Engineer: The target is Enhancer of rudimentary homolog: MSHTILLVQPTKRPEGRTYADYESVNECMEGICKMYEEHLKRMDHISPSITYGISQLFDFIDDLADLSCLVYRADIQTYQPYDKDWIKEKIYVLLCWQAQQARK

The starting nanobody, numbered sequentially, is: EVQLAESGGGLVEPGGSLRLSCAASGRTEDIISMGWGRQAPGKQRELVATITIFGTTDYVDSVKGRFTISRDNAKNTVYLQMNSLKPEDTAVYYCNAKSLIGLTTLVESWGQGTQVTVSS

In silico complex, binder last:
Amino acid sequence: MSHTILLVQPTKRPEGRTYADYESVNECMEGICKMYEEHLKRMDHISPSITYGISQLFDFIDDLADLSCLVYRADIQTYQPYDKDWIKEKIYVLLCWQAQQARK
Amino acid sequence: EVQLAESGGGLVEPGGSLRLSCAASGRTEDIISMGWGRQAPGKQRELVATITIFGTTDYVDSVKGRFTISRDNAKNTVYLQMNSLKPEDTAVYYCNAKSLIGLTTLVESWGQGTQVTVSS
């Protein structure tokens, strides 16, 4: 369990920067997926019924002006920064695991 | 739905080489990994090589150092370079794809298979 701070800048405007904190990396990745789901709900009001996959989630992440997280390392008592590429891979792992569990 | 088309199988002498190709079509945007399995007579199908959308590869021990999986920049075609072929590599080789639909549903697709025969 590693306290994780998510930093989000949705557009080029710096005043739109926000953050959220989570008790773990996995909860942070779930939070990003929920942010994407809320994005889709807004699109559904405008553009009906679009089938989506993992490539569309990653396109959404790429379209954010910035997305990064700080993961607490208790052994050295500091936060390590991670970028979009690391986040995408962690989301991939989480989603594959969740999909495997749902089949059971 | 993903459709997979294999090519490149054939008959080869021990020590020889073959290159298998697999083209994916249909809903390729959902694909998270591709790979190759094989089924020898009287045996169960086994995955022998996989590659993820991040380029991470994995192999079973019996083919490490001899087989190399790769994919093109379009991520719709994968290749299996098979070197130093042995009679025990004789099998039908199937292209494999795993897809994550709607971020919740894992679906596995297999091709029709291509025969690889290694014999003197």

Analyst: All structures and outcomes here are inferred from computed predictions, not measured.

Engineer: In the binder, Glu29's backbone hydrogen-bonds to target Ser55, Ile32 contacts target Ile54 and Tyr92, and Leu103 nestles among target Tyr36, Gly53, Ile54, Leu57 and Leu95. What's the verdict on E29D/I32N/L103W?

Analyst: Much weaker predicted binding, with no reliable pose. Asparagine sacrifices hydrophobic contact and tryptophan may be too bulky, but their effects are entangled. The starting design remains the reference.

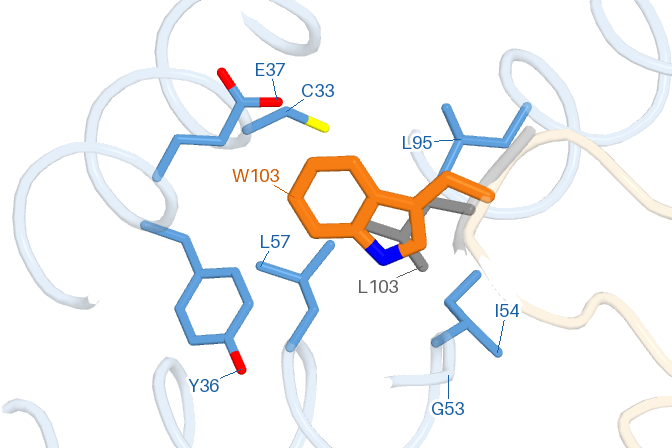
L103W near target Tyr36, Ile54 and Leu95, with the old side chain gray, the new orange and target residues blue. Only one of the repeated predictions is pictured each time, with dashes for its possible hydrogen bonds; only those that persist from model to model count as bonds in the text.

Engineer: Arg27 rests against target Thr51, and Leu106 grazes target Ala99, Gln100 and Arg103. Would R27N/L103M/L106P bind less well than the reference?

Analyst: Yes, far less well in the prediction, and its placement is uncertain. Proline could distort CDR3, or flexible methionine could fit worse than leucine.

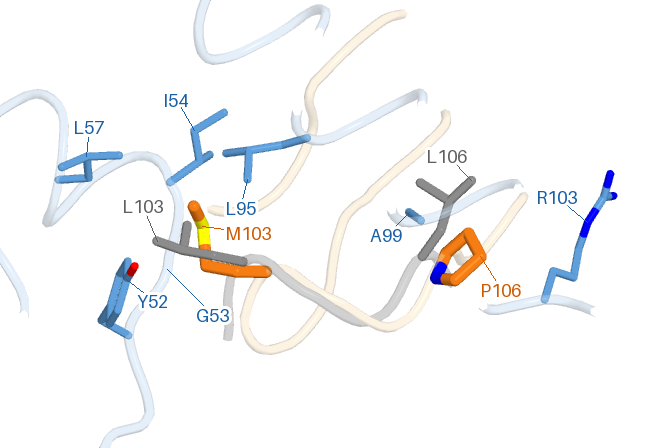
L103M/L106P near target Ile54, Leu95 and Ala99.

Engineer: Ser33 brushes target Tyr92, and Leu100 leans on target Leu95. Suppose S33T/L100T were present. Would this be a poorer binder?

Analyst: Yes, a much poorer one is predicted, without a dependable pose. Shorter, polar Thr100 may give up the leucine-to-leucine contact, though Thr33 could also contribute.

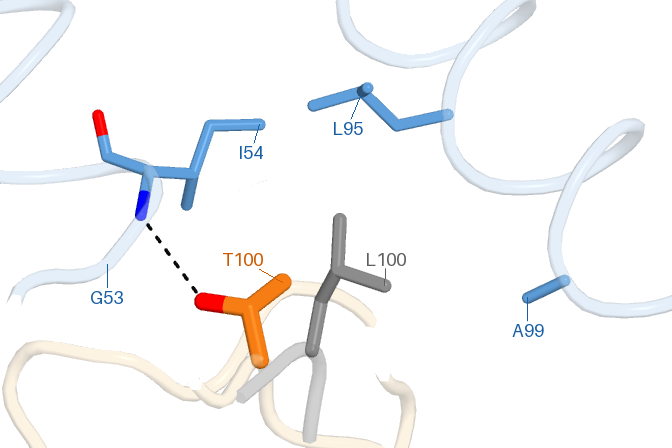
L100T near target Ile54 and Leu95.

Engineer: E29Y/I32K/L106E alters the residues beside target Ser55, Tyr92 and Ala99, respectively. Gain, loss or no change?

Analyst: A predicted loss. Tyr29 adds contacts with target Thr51 and Gln56, and Glu106 forms a salt bridge with target Arg103. Lys32 still meets target Tyr92 and reaches Cys96, but leaves Ile54. Putting charge on that hydrophobic patch may outweigh the additions.

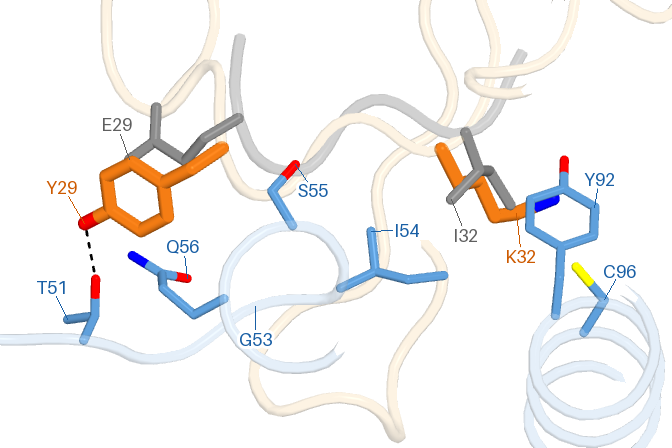
E29Y/I32K near target Thr51, Ser55 and Tyr92.

Engineer: Thr52, like Ile32, sits against target Tyr92. What's the verdict on I32E/T52L/L103I?

Analyst: Far weaker computed binding, with no trustworthy arrangement. Glu32 brings charge to a greasy surface, while the other substitutions reshape existing contacts. Any could be responsible.

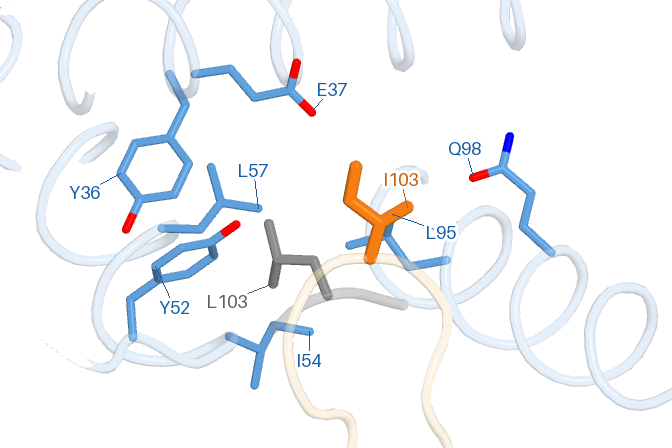
L103I, overlaid on the reference pose, near target Ile54, Leu57 and Leu95.

Engineer: Phe54 in CDR2 lies against target Phe58, Lys88, Glu89 and Tyr92. Would T52D/F54R/L100V bind less well?

Analyst: Yes, far less well by prediction, and the pose is unresolved. Two new charges beside the target's aromatic rings may be costly, as may shortening Leu100.

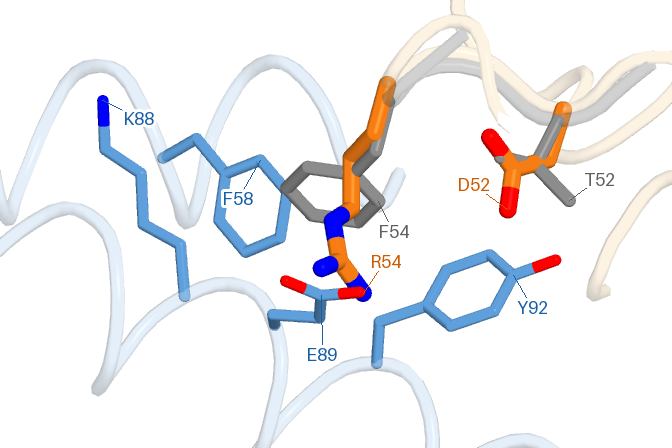
F54R/T52D, overlaid on the reference pose, near target Phe58 and Tyr92.

Engineer: Thr104 just reaches target Ala99. Suppose it changed along with Phe54, in F54D/T104V. A poorer binder?

Analyst: Yes, much poorer in the model, which finds no convincing placement. I suspect Asp54, which would put a carboxylate near target Phe58 and Glu89.

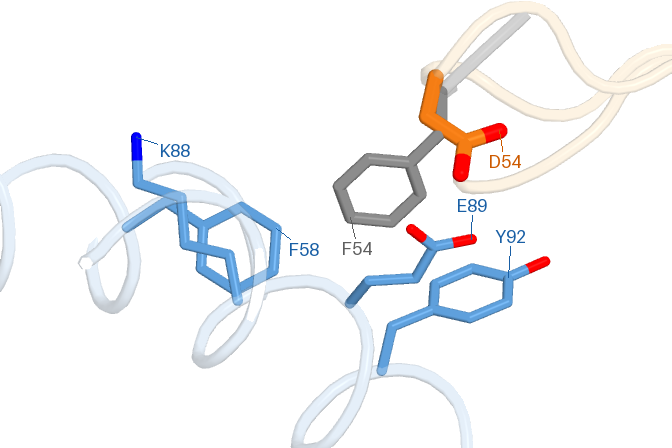
F54D, overlaid on the reference pose, near target Phe58, Lys88 and Glu89.

Engineer: T104I/L106E replaces two CDR3 residues that skim target Ala99. Gain, loss or no change?

Analyst: A computed loss. Ile104 stays peripheral, and Glu106 again pairs with target Arg103. The contacts don't explain the decline.

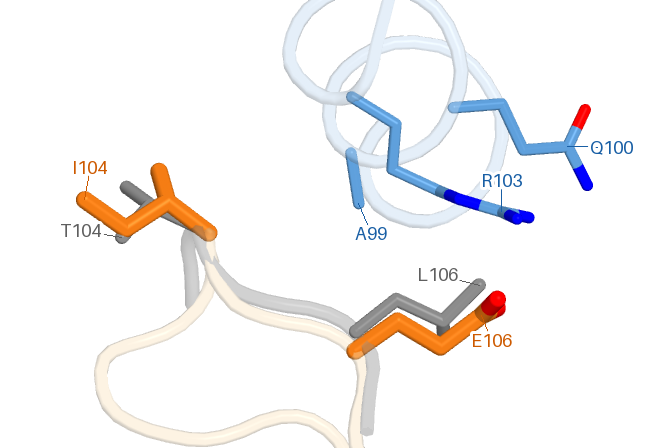
L106E/T104I near target Ala99, Gln100 and Arg103.

Engineer: What's the verdict on F54V/T104K, at the target's Phe58 patch and beside its Ala99?

Analyst: Stronger predicted binding, so this becomes the reference. Val54 keeps all four of phenylalanine's partners, while Lys104 hardly engages the target. Glu29 gains backbone-to-backbone hydrogen bonds with target Ile54 and Ser55, and Ile53 reaches target Ile54, although Leu103 loses target Tyr36 and Leu57. A smaller hydrophobe may let the binder reseat, but neither substitution is isolated.

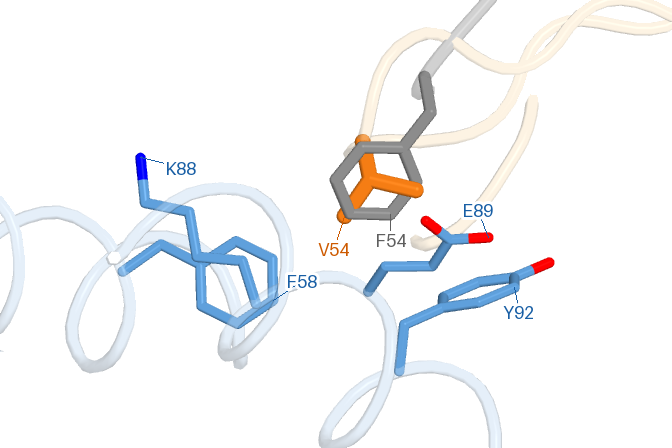
F54V near target Phe58, Lys88, Glu89 and Tyr92.

Engineer: Ile31 has only glancing contact with target Ile54. Would I31F bind less well?

Analyst: Yes, the predicted drop is large. Phe31 makes the same marginal contact, so the interface offers no explanation. The ring might disturb CDR1's shape.

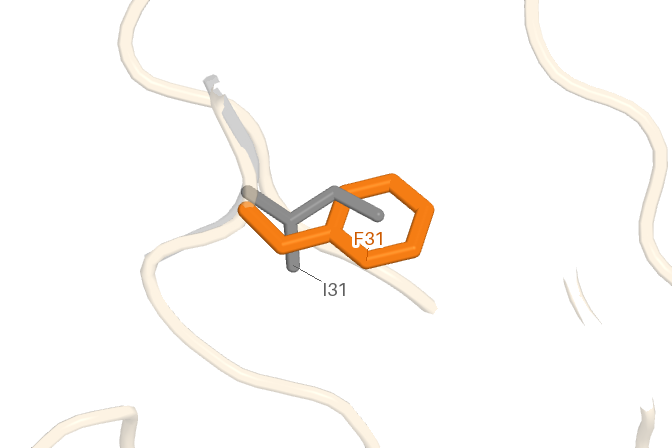
I31F, with no target residue close enough to draw.

Engineer: Ile32 still lies against target Ile54 and Tyr92. Suppose I32N came alone. A poorer binder?

Analyst: Yes, a far poorer one is expected, with no settled pose. Asparagine is similar in size but polar, so this position probably needs hydrophobic character.

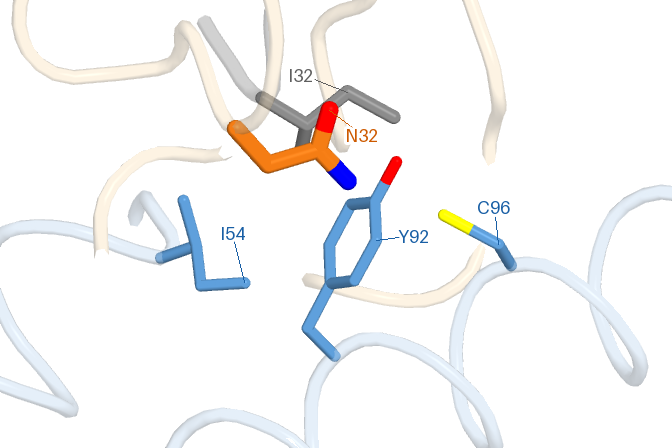
I32N near target Ile54, Tyr92 and Cys96.

Engineer: Thr56 in CDR2 has no consistent target contact. Gain, loss or no change from T56R?

Analyst: A predicted gain, and it joins the reference. Arg56 forms a salt bridge with target Glu89. Its length and positive charge likely capture a partner beyond threonine's reach.

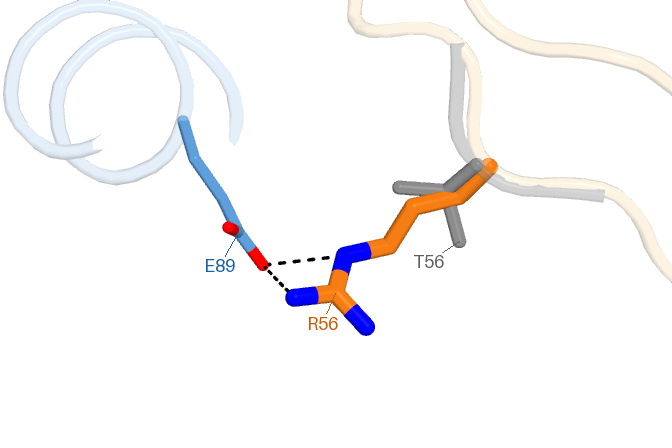
T56R near target Glu89.

Engineer: Val107 also lacks a steady target partner. What's the verdict on V107S?

Analyst: No real change in predicted binding. Serine makes no lasting contact either, which probably explains the tolerance. The reference keeps valine.

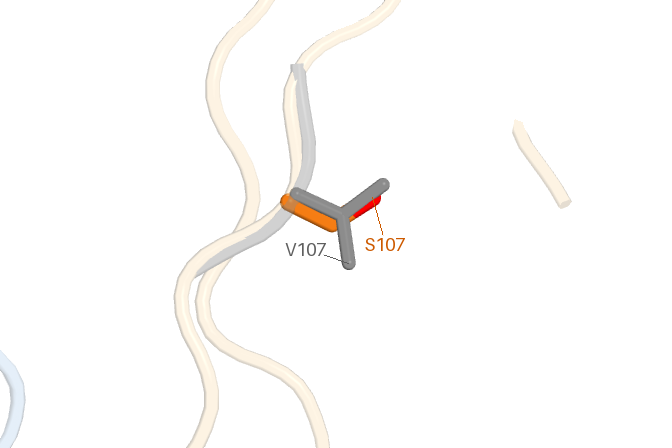
V107S, with no target residue close enough to draw.

Engineer: Leu100 touches target Leu95, and Leu103 now contacts target Tyr52, Ile54 and Leu95. Would L100P/L103Y bind less well?

Analyst: Yes, far less well as modelled, and the docking is unreliable. Proline restricts the backbone and tyrosine adds bulk, so either could unseat CDR3.

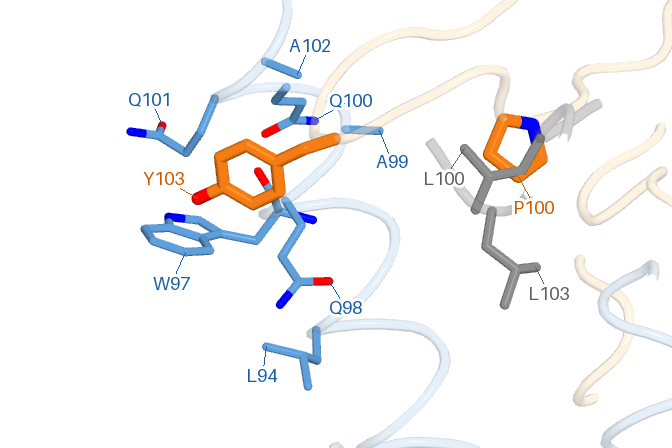
L103Y/L100P, overlaid on the reference pose, near target Leu94, Gln98 and Ala99.

Engineer: Suppose V54D/L100I were present, replacing contacts with the target's Phe58 patch and Leu95. A poorer binder?

Analyst: Yes, predicted to be much poorer, with no credible pose. Aspartate again looks ill suited to that patch, though isoleucine's different branching might also matter.

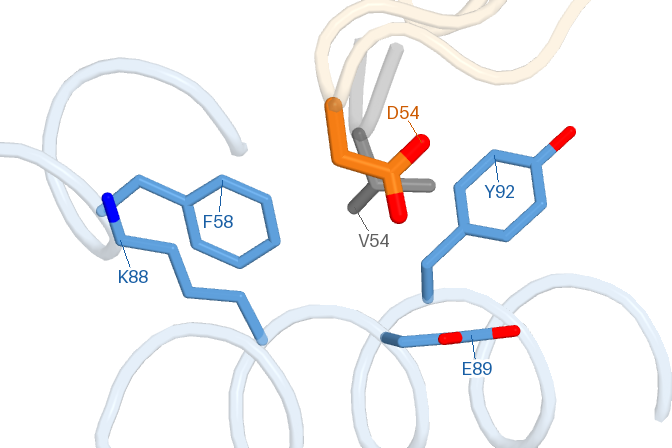
V54D, overlaid on the reference pose, near target Phe58, Glu89 and Tyr92.

Engineer: L103D changes only the leucine between target Tyr52, Ile54 and Leu95. Gain, loss or no change?

Analyst: A large predicted loss, leaving the placement in doubt. Burying a carboxylate among these side chains probably strips away its water without supplying a countercharge.

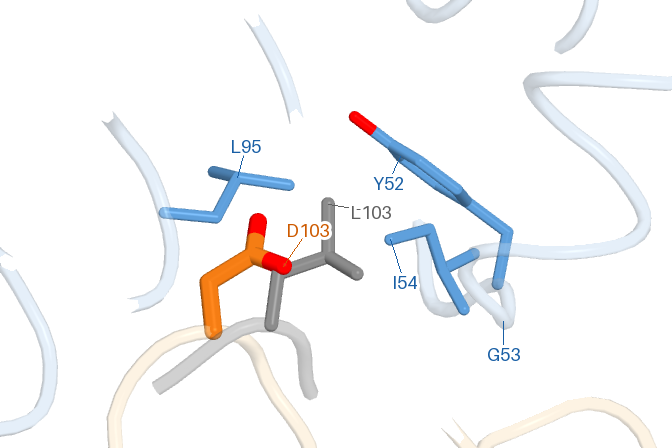
L103D, overlaid on the reference pose, near target Tyr52, Ile54 and Leu95.

Engineer: Arg56 pairs with target Glu89. What's the verdict on R56Y?

Analyst: Much weaker computed binding. Tyr56 lies against target Glu89 and hydrogen-bonds to it, yet the salt bridge is gone. With threonine also trailing arginine, positive charge seems to be what counts.

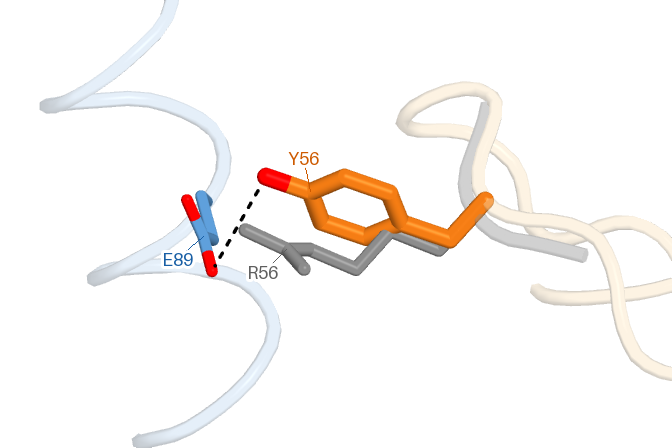
R56Y near target Glu89.

Engineer: Ile53 contacts target Ile54, Ser55, Phe58 and Tyr92, while Lys104 skims target Ala99. Would I53G/K104S bind less well?

Analyst: Yes, far less well in the prediction, with no clear binding mode. Glycine removes a central side chain and may loosen CDR2, though Ser104's share is unknown.

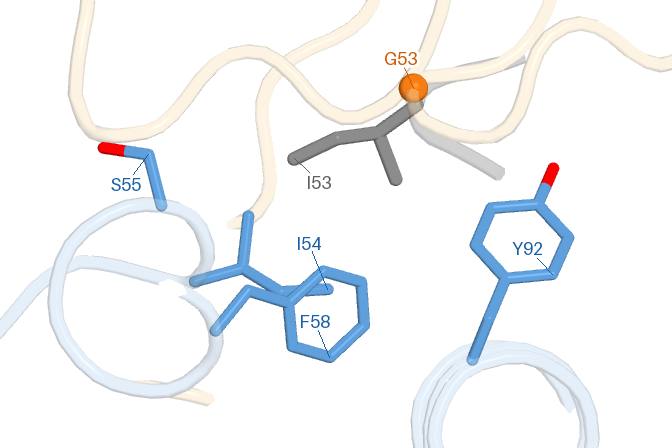
I53G, overlaid on the reference pose, near target Ile54, Phe58 and Tyr92.

Engineer: Asp30 grazes target Tyr52, Gly53 and Ile54, Leu106 now rests on target Ala99, and Val107 has no partner. Suppose D30H/L106E/V107S were present. A poorer binder?

Analyst: No, a better one is predicted, and all three enter the reference. His30 settles against target Tyr52 and Gly53, and Leu103 also reaches that glycine. Glu106 keeps target Ala99 and forms a salt bridge with target Arg103, while Ser107 remains unengaged. Histidine's ring may help, since V107S alone was neutral and L106E appeared in two weaker mutants, but the credit can't be separated.

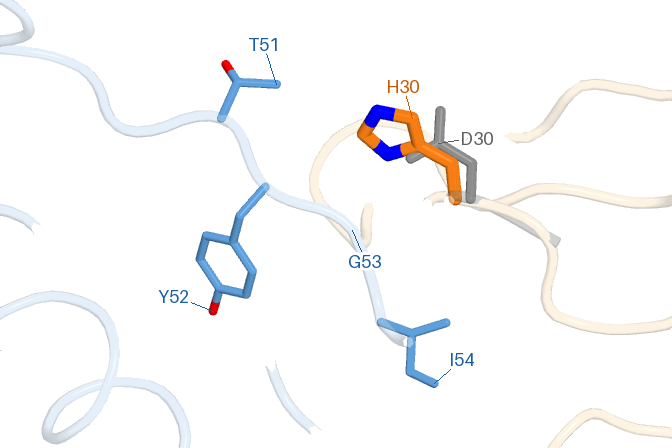
D30H near target Tyr52, Gly53 and Ile54.

Engineer: Which design is best overall?

Analyst: That one, carrying D30H/F54V/T56R/T104K/L106E/V107S. It has a confidently modelled interface and far better predicted binding than the start: EVQLAESGGGLVEPGGSLRLSCAASGRTEHIISMGWGRQAPGKQRELVATITIVGRTDYVDSVKGRFTISRDNAKNTVYLQMNSLKPEDTAVYYCNAKSLIGLKTESESWGQGTQVTVSS

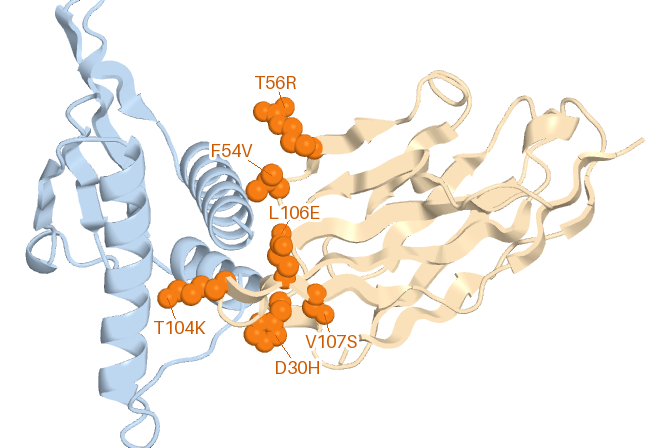
The final complex, with the target pale blue, the binder pale orange and side chains differing from the start as orange spheres.

Engineer: What does this target want from a binder?

Analyst: The predictions favor a hydrophobic core over target Ile54, Phe58, Tyr92 and Leu95, supplied by binder Ile32, Ile53, Val54, Leu100 and Leu103, with Thr52 also against target Tyr92. Shape seems to matter too, as every mutant replacing either leucine fared much worse, though usually with other substitutions.

Around that core, they favor Glu29's backbone bonding to target Ile54 and Ser55, and a long positive side chain at binder position 56 for target Glu89. More tentatively, they favor His30 against target Tyr52 and Glu106 opposite target Arg103.

They disfavor polar or charged replacements in the core, most clearly Asn32 and Asp103, along with phenylalanine at binder position 31 and tyrosine at 56. Charge appears most useful at the rim, facing an opposite charge on the target.